The target is a DinB-like domain-containing protein from the Terrabacteria group.

Target sequence: MQVNWHAEVSAQLTWYWDHVFRPSLEGLTDEEYLWEPVGNCWTVRPAGNGAFRCDWSWPTPTPPPFTTIAWRLCHLGANVMGIRANQHFGDGALTIEGIRWPGRAKDAVDFVEQAYRDWTSGVAALDEAGLARRSGYYEGPFSDQPLATLVLHVNREVVHHAAGIAQLRELYRDRRTIIPPPRPH

Starting nanobody, numbered sequentially along the chain: QVQLQESGGGLVQAGGSLRLSCAASGSISDDYWMGWYRQAPGKQRELVAAISNTGGIVYANSVKGRFTISRDNAANTVYLQMNSLKPEDTAVYYCNVYLIISPDFSLEYWGQGTQVTVSS

All structures and effects described here are computational predictions, and binding has not been measured.

## Trial 1: position 31

The starting design is the first reference, and the change is Asp31 to Glu in CDR1, where the aspartate has no steady contact with the target. The change is predicted to be harmless but brings no gain, so it is not kept. Glu31 also finds no steady partner, although neighbouring binder Asp30 gains a hydrogen bond to target Thr60. Swapping one acid for another outside the contact surface probably matters little.

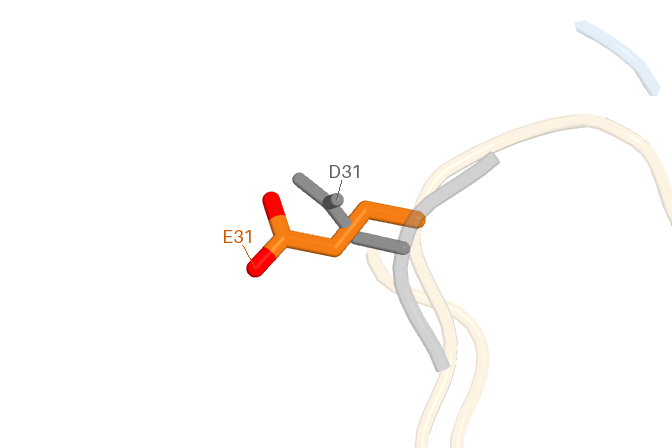
Asp31 to Glu, with the old side chain gray and the new one orange; target residues, blue in the close-ups, are too distant to be drawn here. In every panel, a dashed line is a polar contact in that particular model; the text follows the consensus of the predictions, so the two can differ.

## Trial 2: position 33

Trp33 to Arg replaces a CDR1 ring that rests on target Pro141. The change is predicted to diminish binding greatly. The variant cannot be placed reliably on the target, so its contacts are unknown. Aromatic faces stack well on proline, and a flexible, charged arginine is probably a poor substitute.

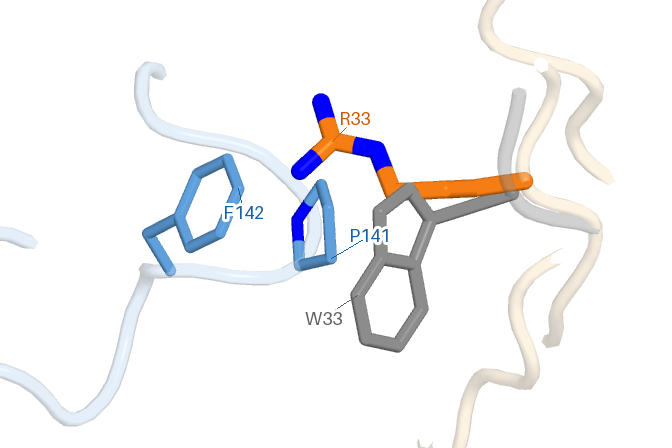
Trp33 to Arg, overlaid on the reference pose beside target Pro141 and Phe142.

## Trial 3: position 30

Asp30 to Val alters a CDR1 residue that only grazes target Pro59 and Thr60. The variant is inferior by the score. No dependable binding arrangement emerges, so contacts cannot explain the result. One possibility is that the β-branched valine restricts the loop unfavorably.

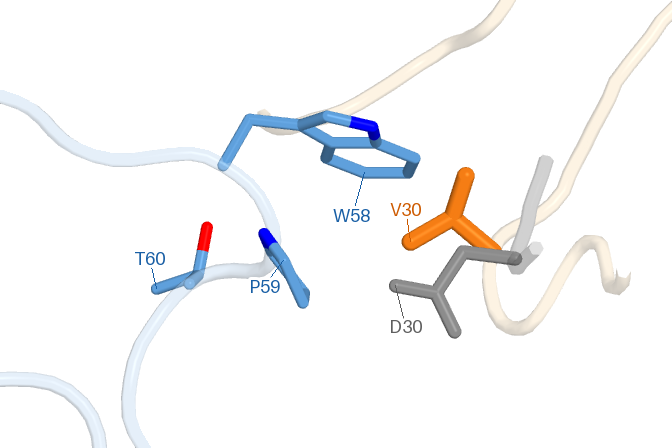
Asp30 to Val near target Trp58, Pro59 and Thr60.

## Trial 4: position 30

Asp30 to Gly removes the same side chain from the edge of target Pro59 and Thr60. This is predicted to boost binding, and the variant becomes the reference. Gly30 merely brushes target Trp58, but binder Ile101 gains packing against target Trp42 and Trp56 and a backbone hydrogen bond to target Thr60. Glycine may offer room or flexibility that neither aspartate nor valine allows, letting CDR3 settle against the target.

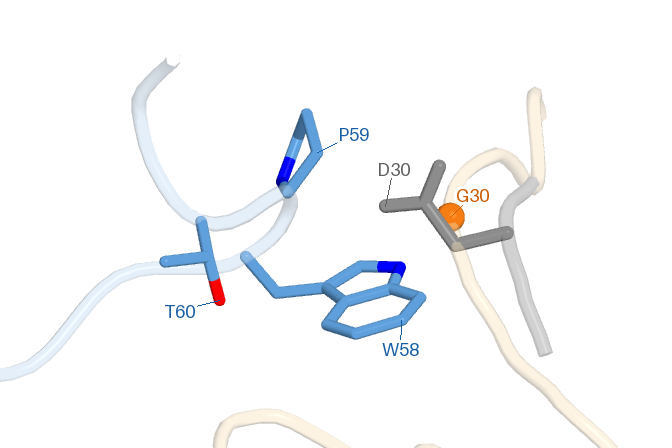
Asp30 to Gly near target Trp58, Pro59 and Thr60.

## Trial 5: position 105

In CDR3, Phe105 to His exchanges a ring that lies against target Trp56, His75 and Asn79. The change is predicted to be harmful. Of these partners, His105 retains only Trp56. Binder Asp104 picks up target Asn79, while binder Ile101 loses target Trp42. The smaller, more polar ring probably fills this site less well.

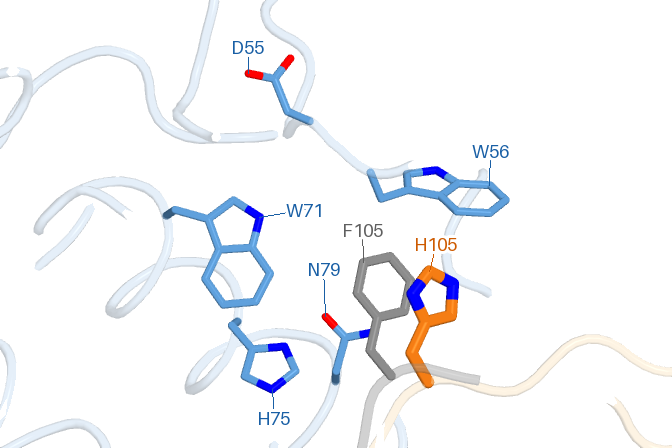
Phe105 to His among target Trp56, Trp71, His75 and Asn79.

## Trial 6: position 100

Ile100 to Ser puts a small polar residue in place of a CDR3 side chain in marginal contact with target Trp58. By the score, the variant is far inferior, and its position on the target is uncertain. So slight a contact does not explain so large an effect. Hydrophobic bulk here may instead support the shape of CDR3.

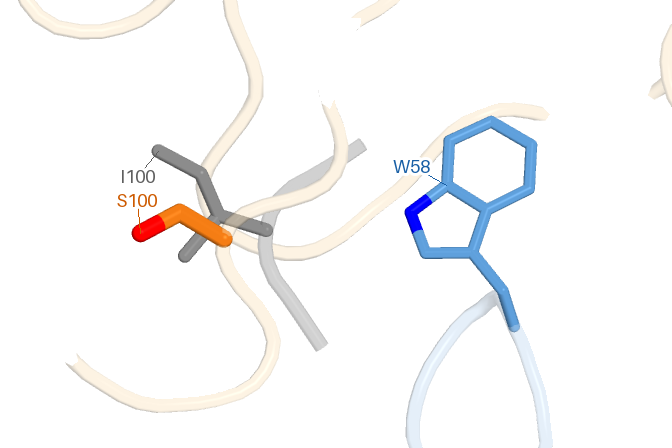
Ile100 to Ser beside target Trp58.

## Trial 7: position 105

Phe105 to Met substitutes a flexible chain for the ring that contacts target Trp56, His75 and Asn79. The two designs are about level by the score, and the reference stands. Met105 keeps these partners and adds target Trp71, although binder Ile101 loses target Trp42. The site appears to need a sizeable nonpolar group, which need not be aromatic.

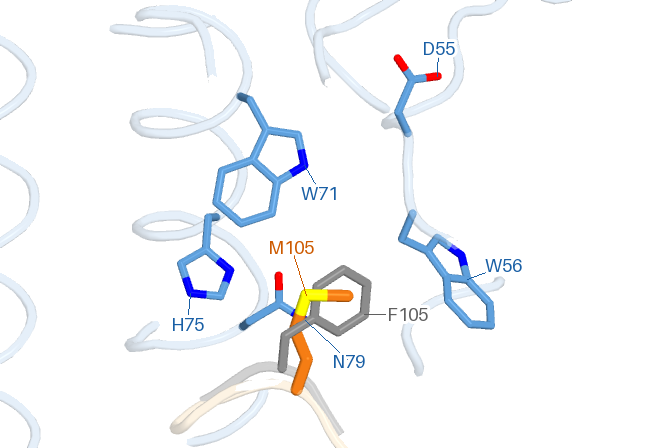
Phe105 to Met among target Trp56, Trp71, His75 and Asn79.

## Trial 8: position 56

Gly56 to Thr adds a side chain at a binder CDR2 position with no steady target contact. The change is predicted to be helpful and joins Gly30 in the reference. Thr56 makes no steady contact either, so the interface offers no explanation. An effect on the conformation of CDR2 is possible.

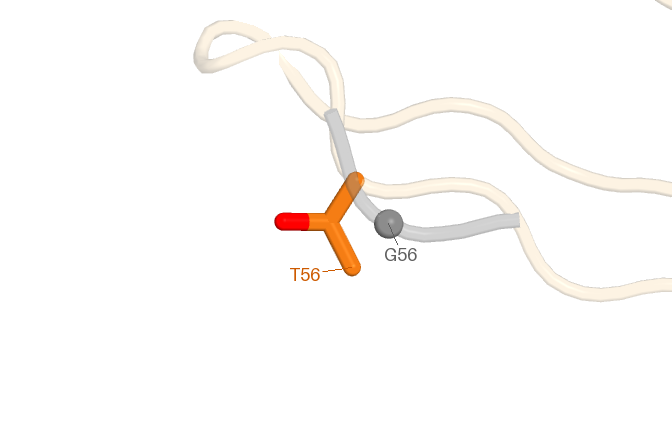
Gly56 to Thr, with no target residue near enough to be drawn.

## Trial 9: position 104

Asp104 to Arg reverses a charge in CDR3. The aspartate sits against Val80, His153 and the like-charged Glu157 on the target's helices, with a salt bridge to target Arg84 and a hydrogen bond to His153. The reversal is predicted to diminish binding. Arg104 still touches His153 and Glu157 but loses Val80 and both polar bonds. These losses probably outweigh any relief of repulsion from Glu157.

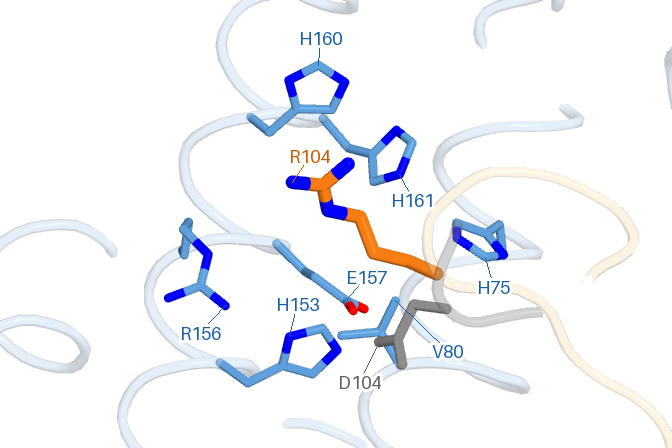
Asp104 to Arg among target His75, Val80, His153, Glu157 and His161.

## Trial 10: position 102

Ser102 to Leu enlarges a CDR3 residue that lightly touches target Trp71 and His75. The predicted effect is neutral, and serine stays. Leu102 packs against target Trp42 and Trp71, but binder Ile101 loses Trp42 and binder Pro103 loses its backbone hydrogen bond to target His75. The gains and losses seem to cancel.

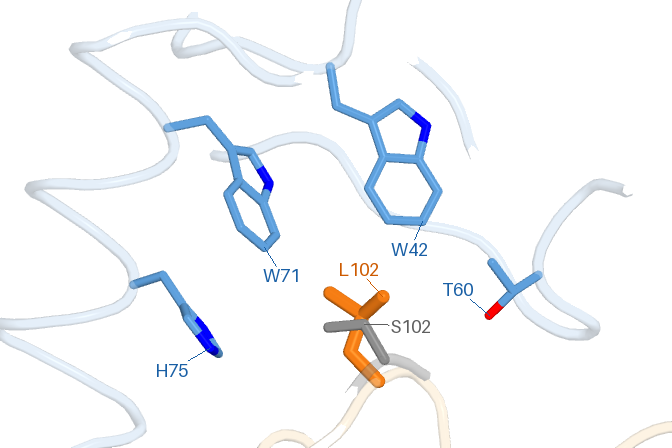
Ser102 to Leu near target Trp42, Thr60, Trp71 and His75.

## Trial 11: position 100

Ile100 to Phe introduces a ring where isoleucine skims target Trp58 and Thr60. The change is predicted to be harmless, without enough benefit to be kept. Phe100 reaches target Phe142. The backbones of binder Ser29 and Pro103 gain hydrogen bonds to target Trp58 and Arg84, respectively, and binder Asp104 meets target Asn79. In exchange, Pro103 loses its bond to target His75, and binder Ile101 leaves target Trp42. Phenylalanine plausibly supplies the bulk that serine lacks.

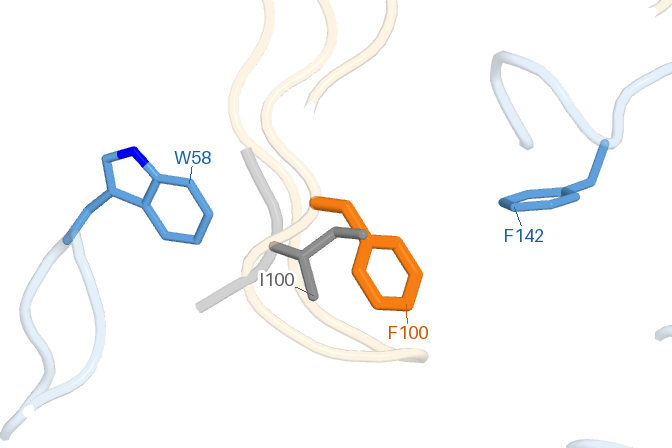
Ile100 to Phe with target Trp58 and Phe142.

## Trial 12: position 101

Ile101 to Gly removes a CDR3 side chain nestled against target Trp42, Trp56 and Trp58, at a residue whose backbone hydrogen-bonds to target Thr60. This is predicted to be very harmful. Gly101 retains only a faint contact with Thr60. Binder Pro103 gains target Trp71 but loses its bond to His75, and binder Asp104 loses its bonds to target Arg84 and His153. Isoleucine probably both covers the tryptophans and anchors the rest of the loop.

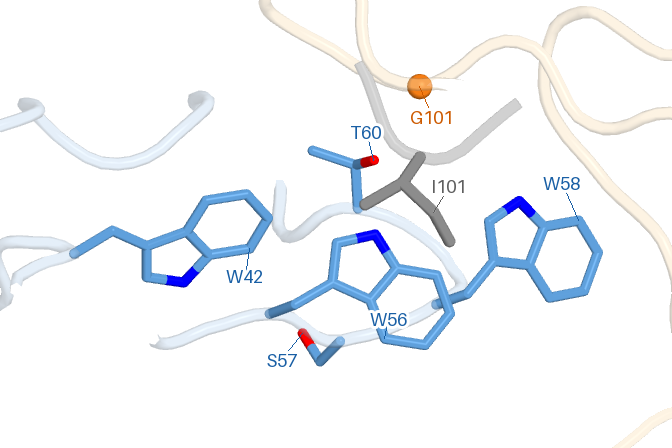
Ile101 to Gly among target Trp42, Trp56, Trp58 and Thr60.

## Trial 13: position 108

Glu108 to His replaces a CDR3 acid that just reaches target Tyr138. Superior by the score, the variant becomes the reference, with Gly30 and Thr56 retained. His108 lies against Tyr138 and hydrogen-bonds to the target backbone at Tyr137 and Tyr138. A ring that can both pack and form hydrogen bonds probably suits this loop better than a carboxylate.

Other contacts shift as well. Binder Tyr98 gains target Glu139, and binder Asp104 now touches and hydrogen-bonds to target His75, while binder Pro103 loses its bond there. Binder Tyr37 loses its hydrogen bond to the backbone of target Gly140, and binder Ile101 parts from target Trp42.

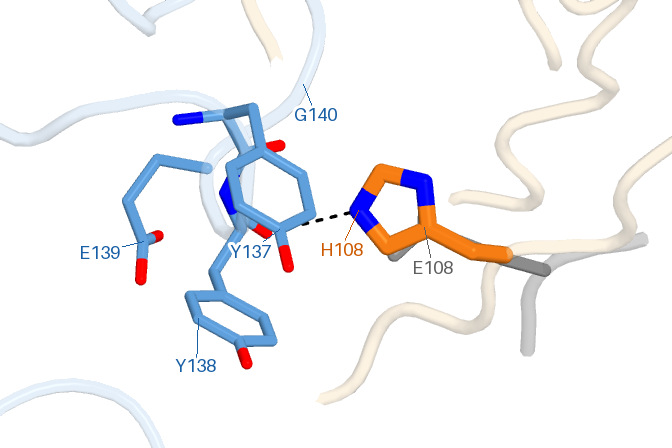
Glu108 to His beside target Tyr137, Tyr138, Glu139 and Gly140.

## Trial 14: position 98

Tyr98 to Asn shortens a CDR3 residue that spans target Glu139, Gly140 and Pro141. The change is predicted to diminish binding. Asn98 hardly reaches Pro141, and binder His108 loses its bond to target Tyr137 and its packing with Tyr138. A new backbone hydrogen bond from binder Asp31 to target Trp58 apparently cannot make up for the broad ring.

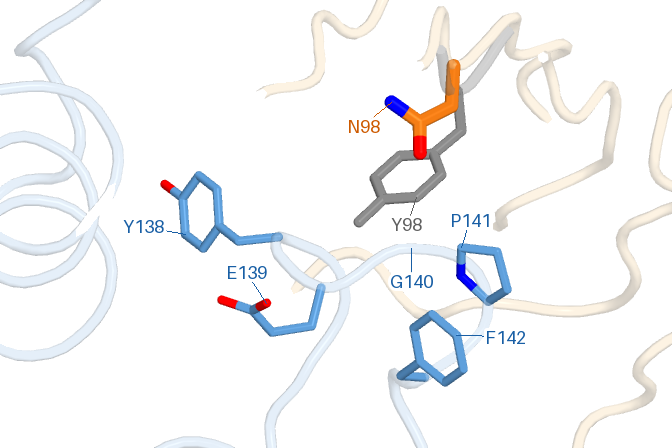
Tyr98 to Asn along the target loop from Tyr138 to Phe142.

## Trial 15: position 100

Ile100 to Tyr places a phenol ring where isoleucine grazes target Trp58. Predicted binding is essentially unchanged, and isoleucine is retained. Tyr100 rests on target Phe142, and the backbone of binder Pro103 hydrogen-bonds to target Arg84. Binder Asp104 trades target His75 and His161 for contact with Asn79 and a salt bridge to Arg84. Isoleucine, phenylalanine and tyrosine all serve where serine does not, suggesting that bulk matters more than exact shape.

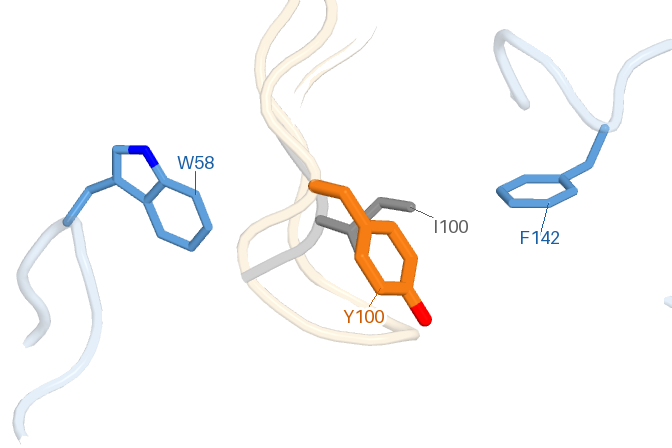
Ile100 to Tyr with target Trp58 and Phe142.

## Trial 16: position 98

Tyr98 to Val puts a small nonpolar residue in place of the ring covering target Glu139, Gly140 and Pro141. The result is inferior by the score. Val98 has no steady target contact, and binder Asp104 shifts from target His75 and His161 to Arg84 and His153. Since polar asparagine and nonpolar valine both fall short, the reach and flat surface of tyrosine are probably what count.

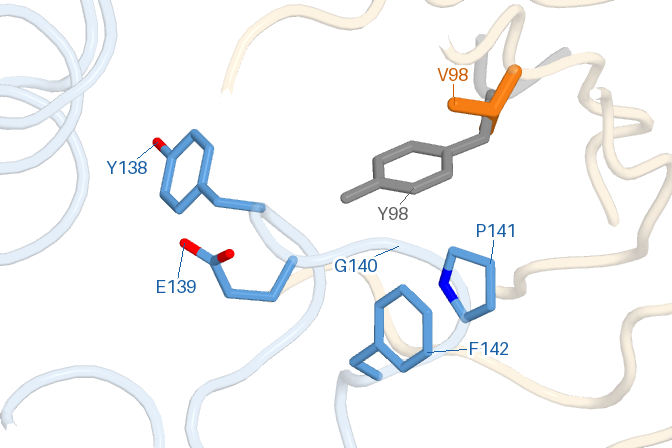
Tyr98 to Val along the target loop from Tyr138 to Phe142.

## Trial 17: position 101

Ile101 to His brings a polar ring to the position that contacts target Trp56 and Trp58. The substitution is predicted to be harmful. His101 hydrogen-bonds to target Thr60 but leaves both tryptophans. Binder Asp104 also loses target Val80, and binder His108 loses its bond to target Tyr137. As with glycine, lost hydrophobic packing is the likely cost.

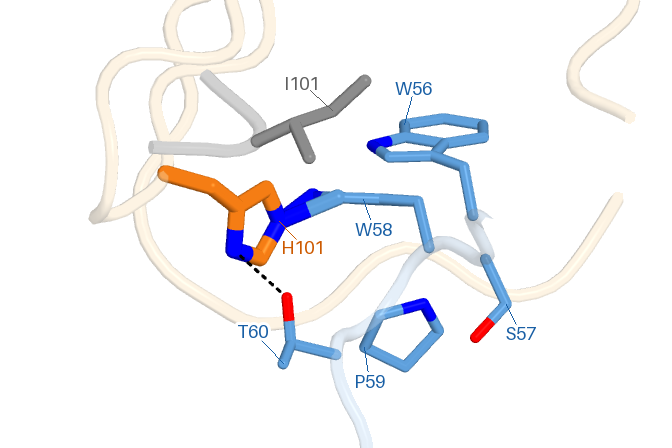
Ile101 to His along the target loop from Trp56 to Thr60.

## Trial 18: position 105

Phe105 to Lys introduces a charge where the ring now meets target Trp56, His75, Asn79 and Ile96. This change is predicted to diminish binding. Lys105 keeps Trp56 and Asn79 but loses His75 and Ile96. With methionine tolerated and histidine disfavored, the result suggests a preference for nonpolar side chains.

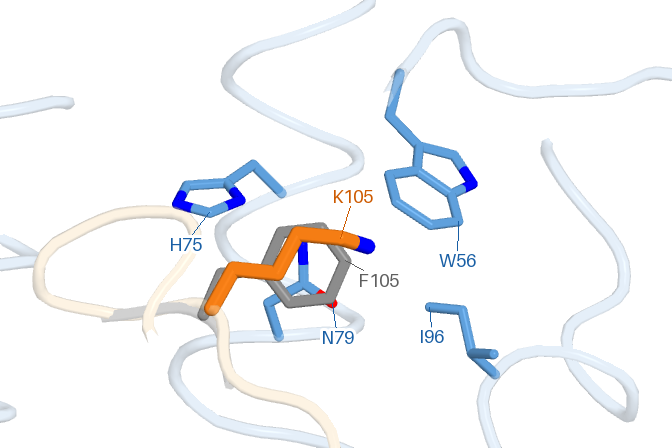
Phe105 to Lys among target Trp56, His75, Asn79 and Ile96.

## Final design and target preferences

The best design overall is that of trial 13, which carries Asp30 to Gly, Gly56 to Thr and Glu108 to His. It is far superior to the start by the score, and its interface is predicted with confidence.

Final sequence: QVQLQESGGGLVQAGGSLRLSCAASGSISGDYWMGWYRQAPGKQRELVAAISNTGTIVYANSVKGRFTISRDNAANTVYLQMNSLKPEDTAVYYCNVYLIISPDFSLHYWGQGTQVTVSS

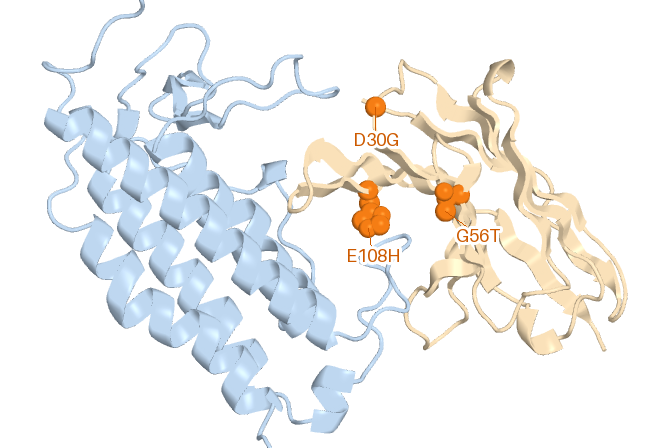
The final complex, with the target pale blue, the binder pale orange and the side chains that differ from the start as orange spheres.

The predictions favor a binder that covers the target loop from Tyr137 to Ser143 with rings. Binder Trp33 and Tyr98 lie over its Pro141, and binder His108 hydrogen-bonds to its backbone. Binder Tyr37, Arg45, Leu47, Val58 and Trp110 also touch this loop, though their importance is untested.

Around target Trp56 and Trp58, the predictions favor nonpolar CDR3 side chains: isoleucine at 101 and phenylalanine or methionine at 105, flanked by the untested Leu99 and Leu107. Facing the target's helices, aspartate is preferred to arginine at binder position 104, although its polar partners vary between models. At binder positions with little or no direct contact, the preferences are glycine at 30, threonine at 56 and a bulky, largely hydrophobic residue at 100.

The predictions argue against arginine at binder positions 33 and 104, small residues at 98, serine at 100, glycine or histidine at 101, polar or charged residues at 105, and valine at 30. Extra contacts from larger residues at 100 and 102 come with losses elsewhere and bring no predicted gain.